A binder for a largely helical surface has to satisfy several kinds of chemistry at once. On this site of LYR motif-containing protein 2 from Zygoptera, aromatic and aliphatic side chains lay among acids, bases and small polar groups. Covering the nonpolar residues can release ordered water, but any polar group buried along with them must give up its water and find a new partner.

The target had this sequence: MAGKITPTLSLKQFMMRKQVLGLYRSILRTIREVPGEKNKKELKDWVRADFRSNMHVIDENAVKVLLQHGKTFQEELRRSLSMSR

The starting binder was an antibody Fv: VH: EVKLLESGGGLVQPGGSLKLSCAASGFTISAHPMNWVRQAPGKGLEWIGEIKLQGNMTNYTPSLKDKFIISRDNAKNTLYLQMIKVRSEDTALYYCVRLTLSTRSLDSWGQGTLVTVSA VL: QAVVTQESALTTSPGETVTLTCRSSTGAITEDNGANWVQEKPDHLFTGLIGGVSNRLPGVPARFSGSLIGDKAALTITGAQTEDEAIYFCALPRLIGIVFGGGTKLTVL

Predicted starting complex, target first:
């Protein structure tokens, strides 16, 4: 079950990729609540670009850093939406 | 013409507080993500934090969180950096930097304001 | 924890072509996520040169160009001039914040 060189992923790399995809989709759902179509579109474009650039990352530590940054972004976005109410 | 002008730097004692300003002209400050960046003597650039378009959402370098507070006043077209309980390692030139999201460009830099923390 | 790596120093001569590079530890630099090049001149004056990967900012001389070399960003100065002696920072504006490289000191002899 061990992964091989790209494009083959190990089980651990596959599970981390699922975490990245889940976070990406969760962030996009949160962005739906952003008021203003210009701001919403620019945030979506930024998040999609970040995801595309990170989809090939396989180094475990690099993926963990990216996941934490994404989670931090989502937390601050959620806070900003609740405070702007 | 787009311009950014920092002010409010100066000499401050350790443990003191200081509020920096960045006056923007030639554009509406609420339409751009804005950043504070510093350069300590002999060092490279360090990102301090940002204020984004959405709801004045802020993010900071983790070690500076709760020590520095970024805000903006849209009526005055001005960005602020509140510094709390400053330490000698906070001695630096402080810059505000504009980001244009559509091109991902750091396209305007202020000239900087010097903060010196000494007893 | 992302690290942006640049050459610490490079030396060139007037009229020569020199290329500075920039690499991120956490992922490829791409057309989509971009990299900026910022010039620091004496008295700590910072001027943006390149936004995105290759967008020359207004007022920047045409000898400066930005590109990708594989997963790295590159700044090429075609026909270097003595006034190009400066420190060049790679800057990666990302979803959270900006990641700066350590800067490359370019000497033009």
């Amino acid at each position: 079950m061990a992964g091989k060189i790209t494009p083959t992923l190990s089980l651990k790399q596959f599970m981390m990729r699922k975490q990245v995809l889940g976070l990406y989709r969760s962030i996009l759902r949160t962005i739906r609540e952003v008021p203003g179509e210009k701001n919403k579109k620019e945030l979506k474009d930024w998040v999609r670009a970040d995801f595309r650039s990170n989809m090939h990352v396989i180094d475990e530590n690099a993926v963990k850093v990216l996941l934490q940054h994404g989670k931090t972004f989502q937390e601050e976005l959620r806070r900003s939406l609740s405070m702007s109410r | 013409e787009v311009k950014l002008l920092e002010s409010g730097g100066g000499l401050v004692q350790p443990g003191g507080s200081l509020k920096l300003s960045c006056a923007a002209s030639g554009f509406t400050i609420s339409a751009h993500p804005m950043n504070w960046v510093r350069q300590a003597p002999g060092k490279g650039l360090e990102w301090i934090g940002e204020i984004k378009l959405q709801g004045n959402m802020t993010n900071y370098t983790p070690s500076l969180k709760d020590k520095f507070i970024i805000s903006r006043d849209n009526a005055k077209n001005t960005l602020y950096l509140q510094m709390i309980k400053v330490r000698s390692e906070d001695t630096a030139l402080y810059y505000c930097v504009r980001l244009t999201l559509s091109t991902r460009s750091l396209d305007s830099w202020g000239q900087g304001t010097l903060v010196t923390v000494s007893a | 924890q992302a690290v942006v790596t640049q050459e610490s120093a490079l030396t060139t001569s007037p009229g020569e072509t020199v290329t500075l590079t920039c690499r991120s530890s956490t992922g490829a630099i791409t057309e989509d996520n971009g990299a900026n090049w910022v010039q620091e001149k004496p008295d700590h004056l910072f001027t943006g040169l390149i936004g995105g990967v290759s967008n020359r900012l207004p007022g920047v001389p045409a000898r400066f160009s930005g590109s990708l070399i594989g997963d790295k960003a590159a700044l090429t100065i075609t026909g270097a001039q003595t006034e190009d002696e400066a420190i060049y920072f790679c800057a990666l504006p990302r979803l959270i914040g900006i990641v700066f490289g350590g800067g490359t000191k370019l000497t033009v002899l």

Binder residues are marked HC or LC for the heavy or light chain, and numbering runs sequentially along each chain, without an antibody numbering scheme. All structures and binding outcomes here were predicted by computer, and none was measured. Each trial was compared with the baseline, the best design up to that point, which was replaced only when a variant improved on it.

Trial 1 made the substitution LC L95D in CDR-L3, where the leucine had packed against target W46, V47 and F73. The predicted outlook for binding was negative. The aspartate variant could not be placed on the target with confidence, so it had no dependable contacts to examine. A carboxylate is costly to strip of water, and these nonpolar neighbors probably offered nothing in return.

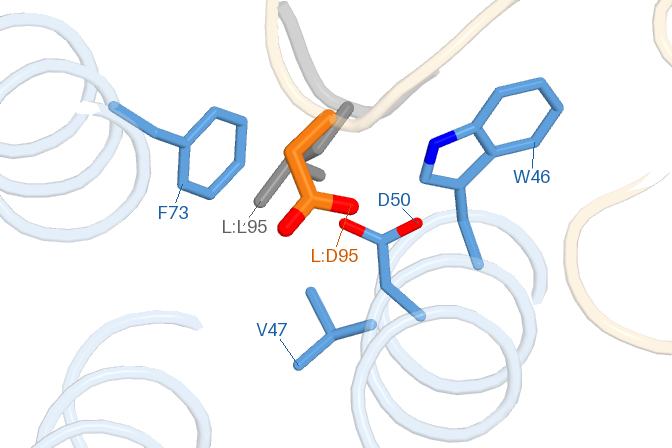
LC L95D is laid onto the earlier design's pose beside target W46, V47, D50 and F73, with the old side chain in gray, the new one in orange and target residues in blue. In every panel, a dashed line is a polar contact in that particular model; the text goes by what most predictions agree on, which may be fewer bonds.

Trial 2 introduced HC M57R in CDR-H2. The methionine had rested on target F73, E76, L77 and S80. Given this substitution, the variant was expected to fall short of the baseline in binding. No reliable arrangement of the complex emerged. Although arginine could in principle have paired with E76, the uncharged, flexible methionine was probably better suited to lying across F73 and L77.

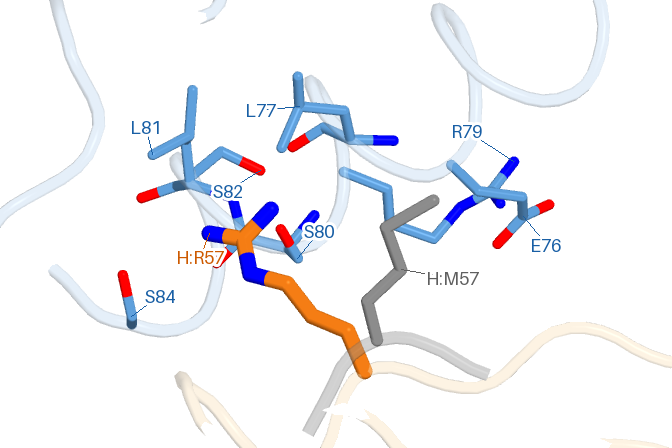
HC M57R is laid onto the earlier design's pose near target E76, L77, R79 and S80.

Trial 3 tested LC N33S in CDR-L1, replacing an asparagine that both touched and hydrogen-bonded to target S53. With serine swapped in, the Fv became a stronger binder in the prediction. The serine only grazed S53, but neighboring LC D32 now packed against target R52 and S53, and the backbone of LC I96 formed a hydrogen bond to target H69. The smaller side chain may have let the light chain settle more closely, which would have repaid the lost hydrogen bond. LC N33S entered the baseline.

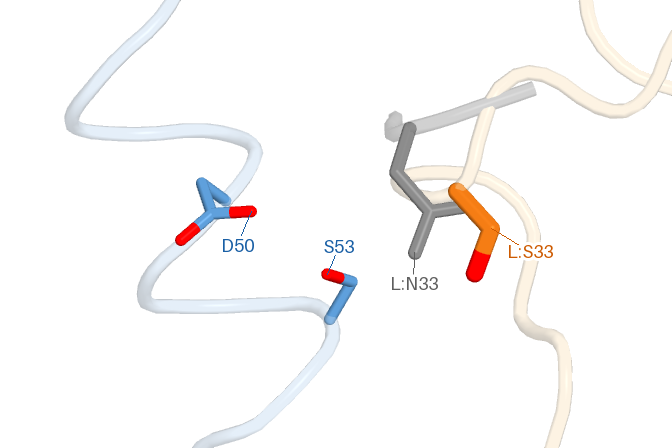
LC N33S is shown with target D50 and S53.

Trial 4 examined LC L95Y. In the new baseline, the leucine was surrounded by target W46, V47, D50, H69 and F73. The tyrosine variant was predicted to be far less able to bind the target, and its position on the surface was uncertain. Tyrosine is largely nonpolar, but it is longer and flatter than leucine and ends in a hydroxyl. Taken with the aspartate result, this suggested a site that was selective for shape as well as polarity.

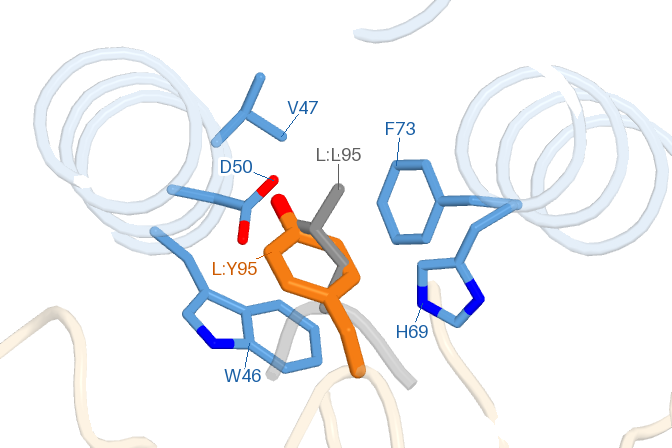
LC L95Y is shown among target W46, V47, D50, H69 and F73.

Trial 5 made HC N59Y in CDR-H2, where the asparagine had only brushed target E76. The computed outlook for binding was about neutral. The tyrosine packed against target T72, F73 and E76 and hydrogen-bonded to the backbone of F73. New hydrogen bonds also linked HC Q54 to target S80 and the LC L95 backbone to target D50. However, LC L95 lost its packing on target W46, and the LC I96 backbone lost its bond to target H69. Gains and losses apparently cancelled, and the asparagine was retained.

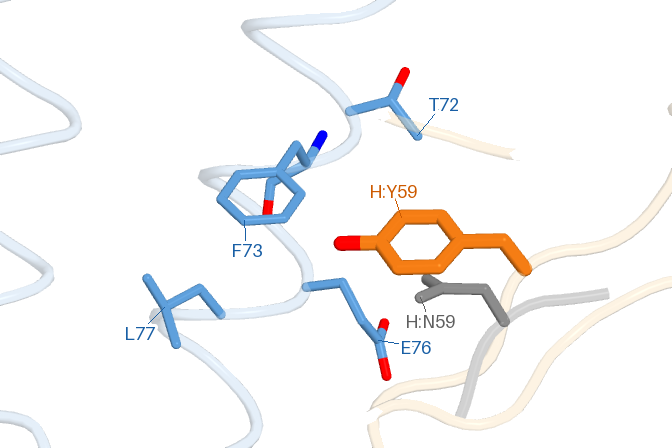
HC N59Y is shown with target T72, F73, E76 and L77.

Trial 6 introduced HC K52H, also in CDR-H2. In the baseline, this lysine made only glancing contact with target W46. With histidine in its place, the variant was expected to surpass the baseline by a large margin. The ring lay lightly against target L43, W46 and F73. HC Q54 gained packing on target L81, and the LC L95 backbone bonded to target D50, while the LC I96 bond to target H69 disappeared. These modest changes did not explain the size of the gain. One possibility was that a mostly neutral ring cost less to bury near nonpolar residues than a charged amine. HC K52H was carried forward.

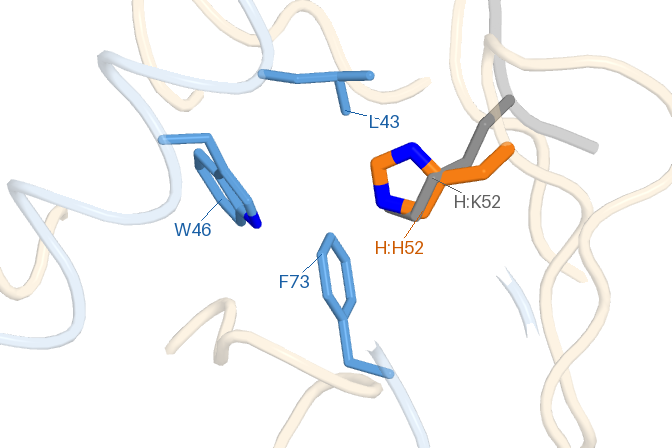
HC K52H is shown with target L43, W46 and F73.

Trial 7 tested HC R104S in CDR-H3. The arginine had packed on target W46 while sitting close to the like charge of target R52. Once serine was swapped in, the model gave a much weaker binder, with no well-defined complex. Any relief from charge repulsion seemed to count for less than what arginine supplied. Its long side chain and flat guanidinium group can cover a tryptophan ring in a way that serine cannot. The baseline stood.

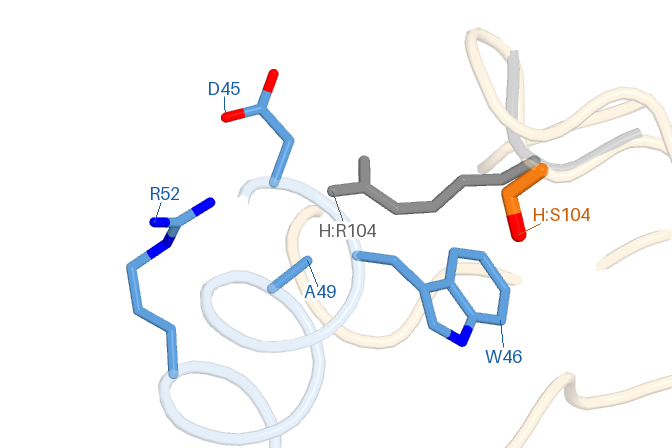
HC R104S is laid onto the earlier design's pose near target D45, W46, A49 and R52.

Trial 8 combined HC L53P + HC G55S in CDR-H2. The leucine had packed against target N39, and the glycine had made no persistent contact. The pair was predicted to leave the Fv less able to bind. The proline only skimmed target N39 and E42, and the serine found no lasting partner. Between them, HC Q54 moved from target L77 and L81 to N39. Adding a proline and removing a glycine both restrict a backbone, so the loop may have been reshaped, but the effect could not be assigned to either substitution. Neither was kept.

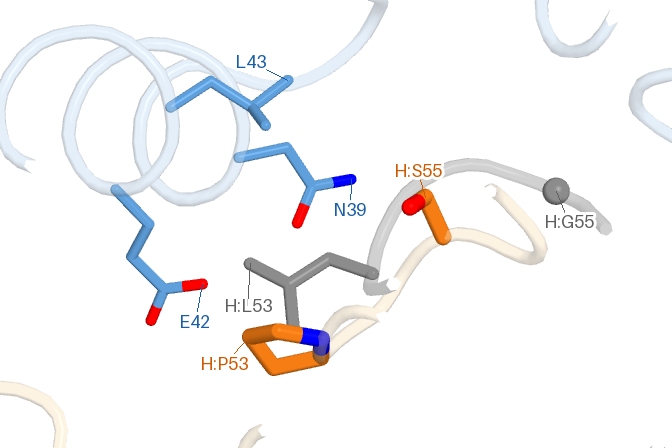
HC L53P + HC G55S is shown with target N39, E42 and L43.

Trial 9 made LC L95H. At this stage the leucine packed on target V47, D50 and F73, and its backbone hydrogen-bonded to D50. The predicted binding outlook was strongly negative, and the variant had no trustworthy placement. Histidine is not much different from leucine in size, but it is flat and polar. Like aspartate and tyrosine, it presumably could not reproduce the fit of a branched hydrocarbon.

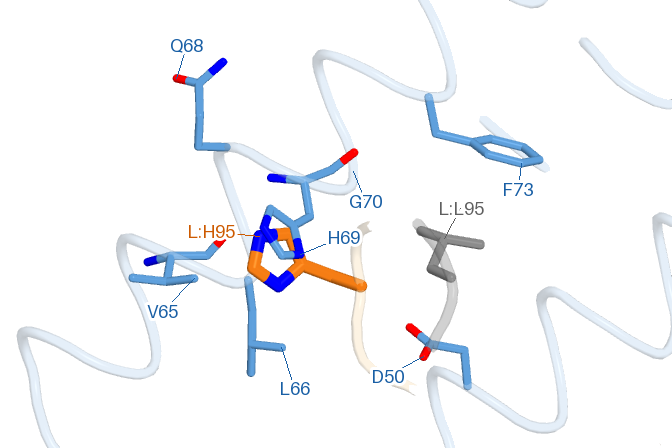
LC L95H is laid onto the earlier design's pose near target D50, L66, H69 and F73.

Trial 10 paired HC R104F + LC L95W. The arginine had lain against target W46 near R52, and the leucine against target V47, D50 and F73. Given both substitutions, the variant was expected to fall far short of the baseline. Again the complex was poorly defined. Tryptophan may have been too bulky for the leucine's site, and phenylalanine may have been a poor stand-in for arginine. Each position had already proved sensitive on its own, so either or both could have been responsible.

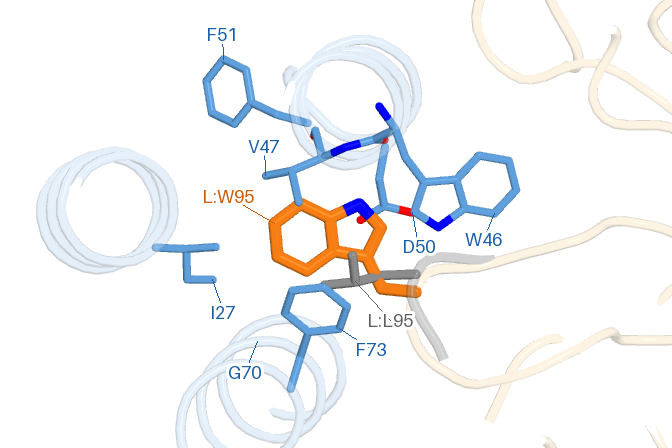
LC L95W is laid onto the earlier design's pose among target W46, V47, D50, F51 and F73.

Trial 11 combined HC T58S + HC L101Q. The CDR-H2 threonine had made slight contact with target E76 and R79, whereas the CDR-H3 leucine had packed on target E42 and W46. With the two swapped in, the Fv ended up a far weaker binder in the model. The glutamine hydrogen-bonded to the backbone of target S53, the serine grazed target W46, and HC Q54 left target L77 and L81. Such different partners implied that the whole binder had shifted. Loss of the leucine's nonpolar packing was a plausible cause, although it was not tested alone. The baseline was unchanged.

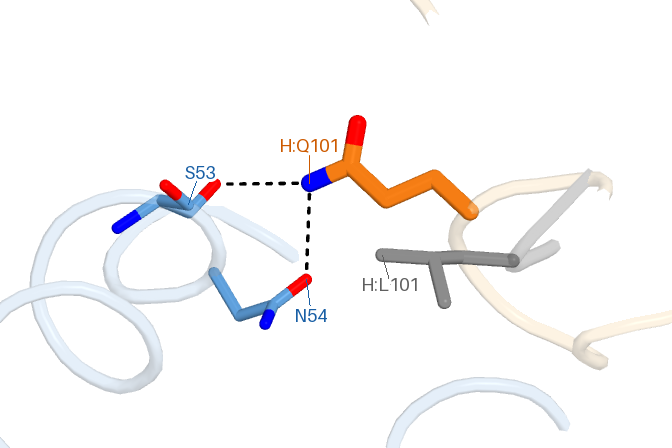
HC L101Q is shown with target S53 and N54, with the old binder laid onto the new pose.

Trial 12 tested HC A31R in CDR-H1, where the alanine had just reached target E42. The variant was predicted to be about as able to bind as the baseline. The arginine formed a salt bridge with E42 and a hydrogen bond with target N39, and it packed against target K38, whose positive charge lay close to its own. Repulsion, together with the cost of dehydrating and immobilizing a long side chain, may have offset the new attractions. The alanine stayed.

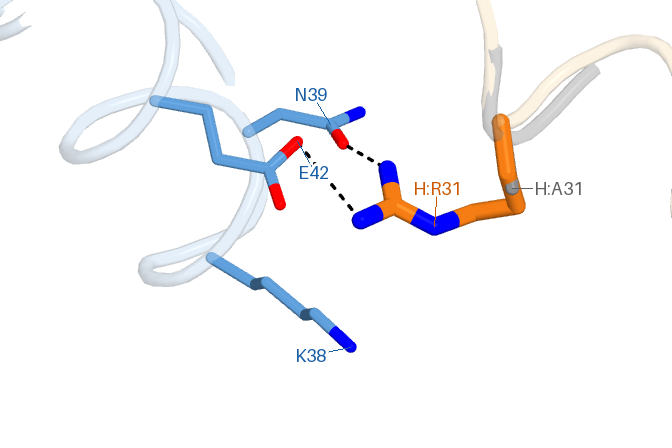
HC A31R is shown with target K38, N39 and E42.

Trial 13 introduced HC T58I + LC R94F. The threonine had lightly touched target E76 and R79, and the CDR-L3 arginine had hydrogen-bonded to target N54. The computed outlook for binding was positive. The isoleucine merely brushed E76, while the phenylalanine packed on target H69. Across the interface, HC P33 and HC H52 came to rest on target E42, and the histidine also hydrogen-bonded to it. HC Q54 again lost target L77 and L81, so those contacts appeared dispensable. Ring-to-ring packing on H69 may have reseated the Fv, but this trial alone could not divide the credit. Both substitutions joined the baseline.

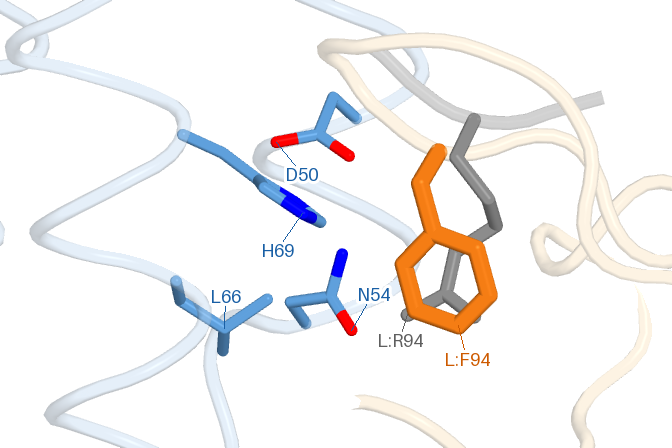
LC R94F is shown with target D50, N54, L66 and H69.

Trial 14 made the reversion LC F94R, removing the ring that packed on target H69 while keeping HC I58. Given the arginine, the variant was expected to bind far less well than the baseline. The side chain made only marginal contact with target W46, D50, N54 and L66. Packing appeared between HC Q54 and target L77, LC D32 and target A49, and LC P93 and target W46, but HC P33 and HC H52 lost their hold on target E42. This isolated the phenylalanine as important to the preceding gain and suggested that it influenced how the heavy chain sat. The reversion was discarded.

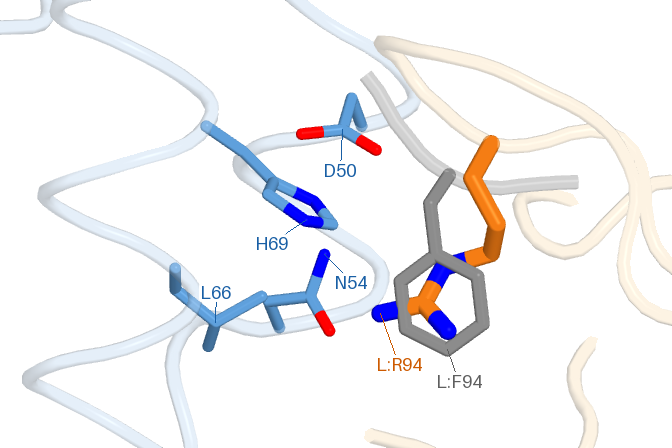
LC F94R is shown with target D50, N54, L66 and H69.

Trial 15 tested LC F94N, placing a small amide where the ring had met target H69. With asparagine swapped in, the Fv was a weaker predicted binder, though the drop was smaller than with arginine. The asparagine only grazed target W46 and H69. LC T30 and LC S33 gained hydrogen bonds to target S53, and LC D32 packed on target A49, yet the same heavy-chain contacts with target E42 were lost. Neither polar replacement had preserved them, which supported the inference that the aromatic ring helped set the orientation of the Fv. The phenylalanine remained.

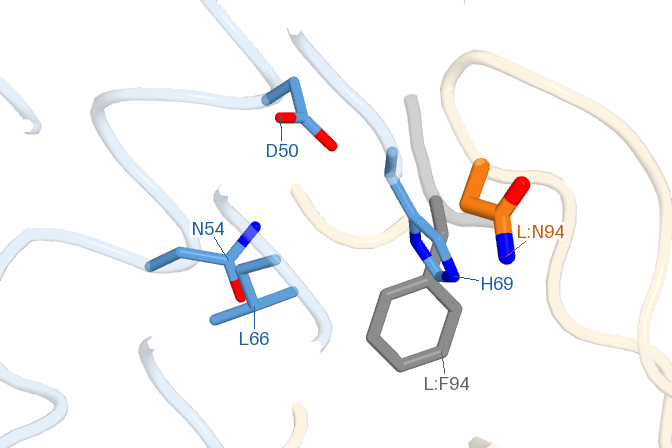
LC F94N is shown with target D50, N54, L66 and H69.

The best design overall was that of trial 13, carrying HC K52H + HC T58I + LC N33S + LC R94F. It was predicted to bind far better than the starting Fv, and its interface was modelled with confidence.

Its sequence was: VH: EVKLLESGGGLVQPGGSLKLSCAASGFTISAHPMNWVRQAPGKGLEWIGEIHLQGNMINYTPSLKDKFIISRDNAKNTLYLQMIKVRSEDTALYYCVRLTLSTRSLDSWGQGTLVTVSA VL: QAVVTQESALTTSPGETVTLTCRSSTGAITEDSGANWVQEKPDHLFTGLIGGVSNRLPGVPARFSGSLIGDKAALTITGAQTEDEAIYFCALPFLIGIVFGGGTKLTVL

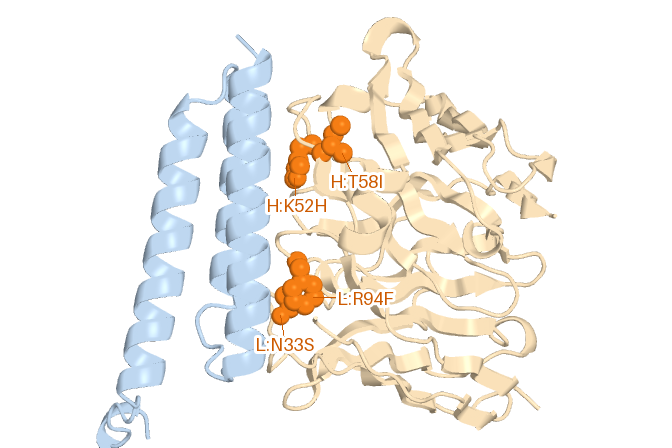
The whole final complex is shown with the target in pale blue, the binder in pale orange and the side chains that differ from the start as orange spheres.

The predictions favored a binder that covered target W46, H69 and F73 with well-fitted, mostly uncharged side chains. LC 95 needed leucine, against target V47, D50, H69 and F73, in preference to every alternative tried. LC 94 did best with phenylalanine on H69, and HC 57 with methionine across F73 and L77. HC 52 favored histidine, which could both pack on W46 and hydrogen-bond to target E42. HC P33, L99 and L101 completed the cover of W46, while LC I96 lay on target H69, T72 and F73. HC 104 preferred its long arginine to serine. Toward the edge, a small serine suited LC 33, next to the salt bridge from LC D32 to target R52. The value of HC I58 was never established separately.

The predictions argued against charges at HC 52, HC 57, LC 94 and LC 95, against rings at LC 95, and, less specifically, against the paired changes around HC Q54 and the pair that removed HC L101. Extra contacts from larger side chains at HC 31 and HC 59 brought no expected gain. What the modelled target rewarded was a close fit over its aromatic residues, with polar contacts arranged around that fit.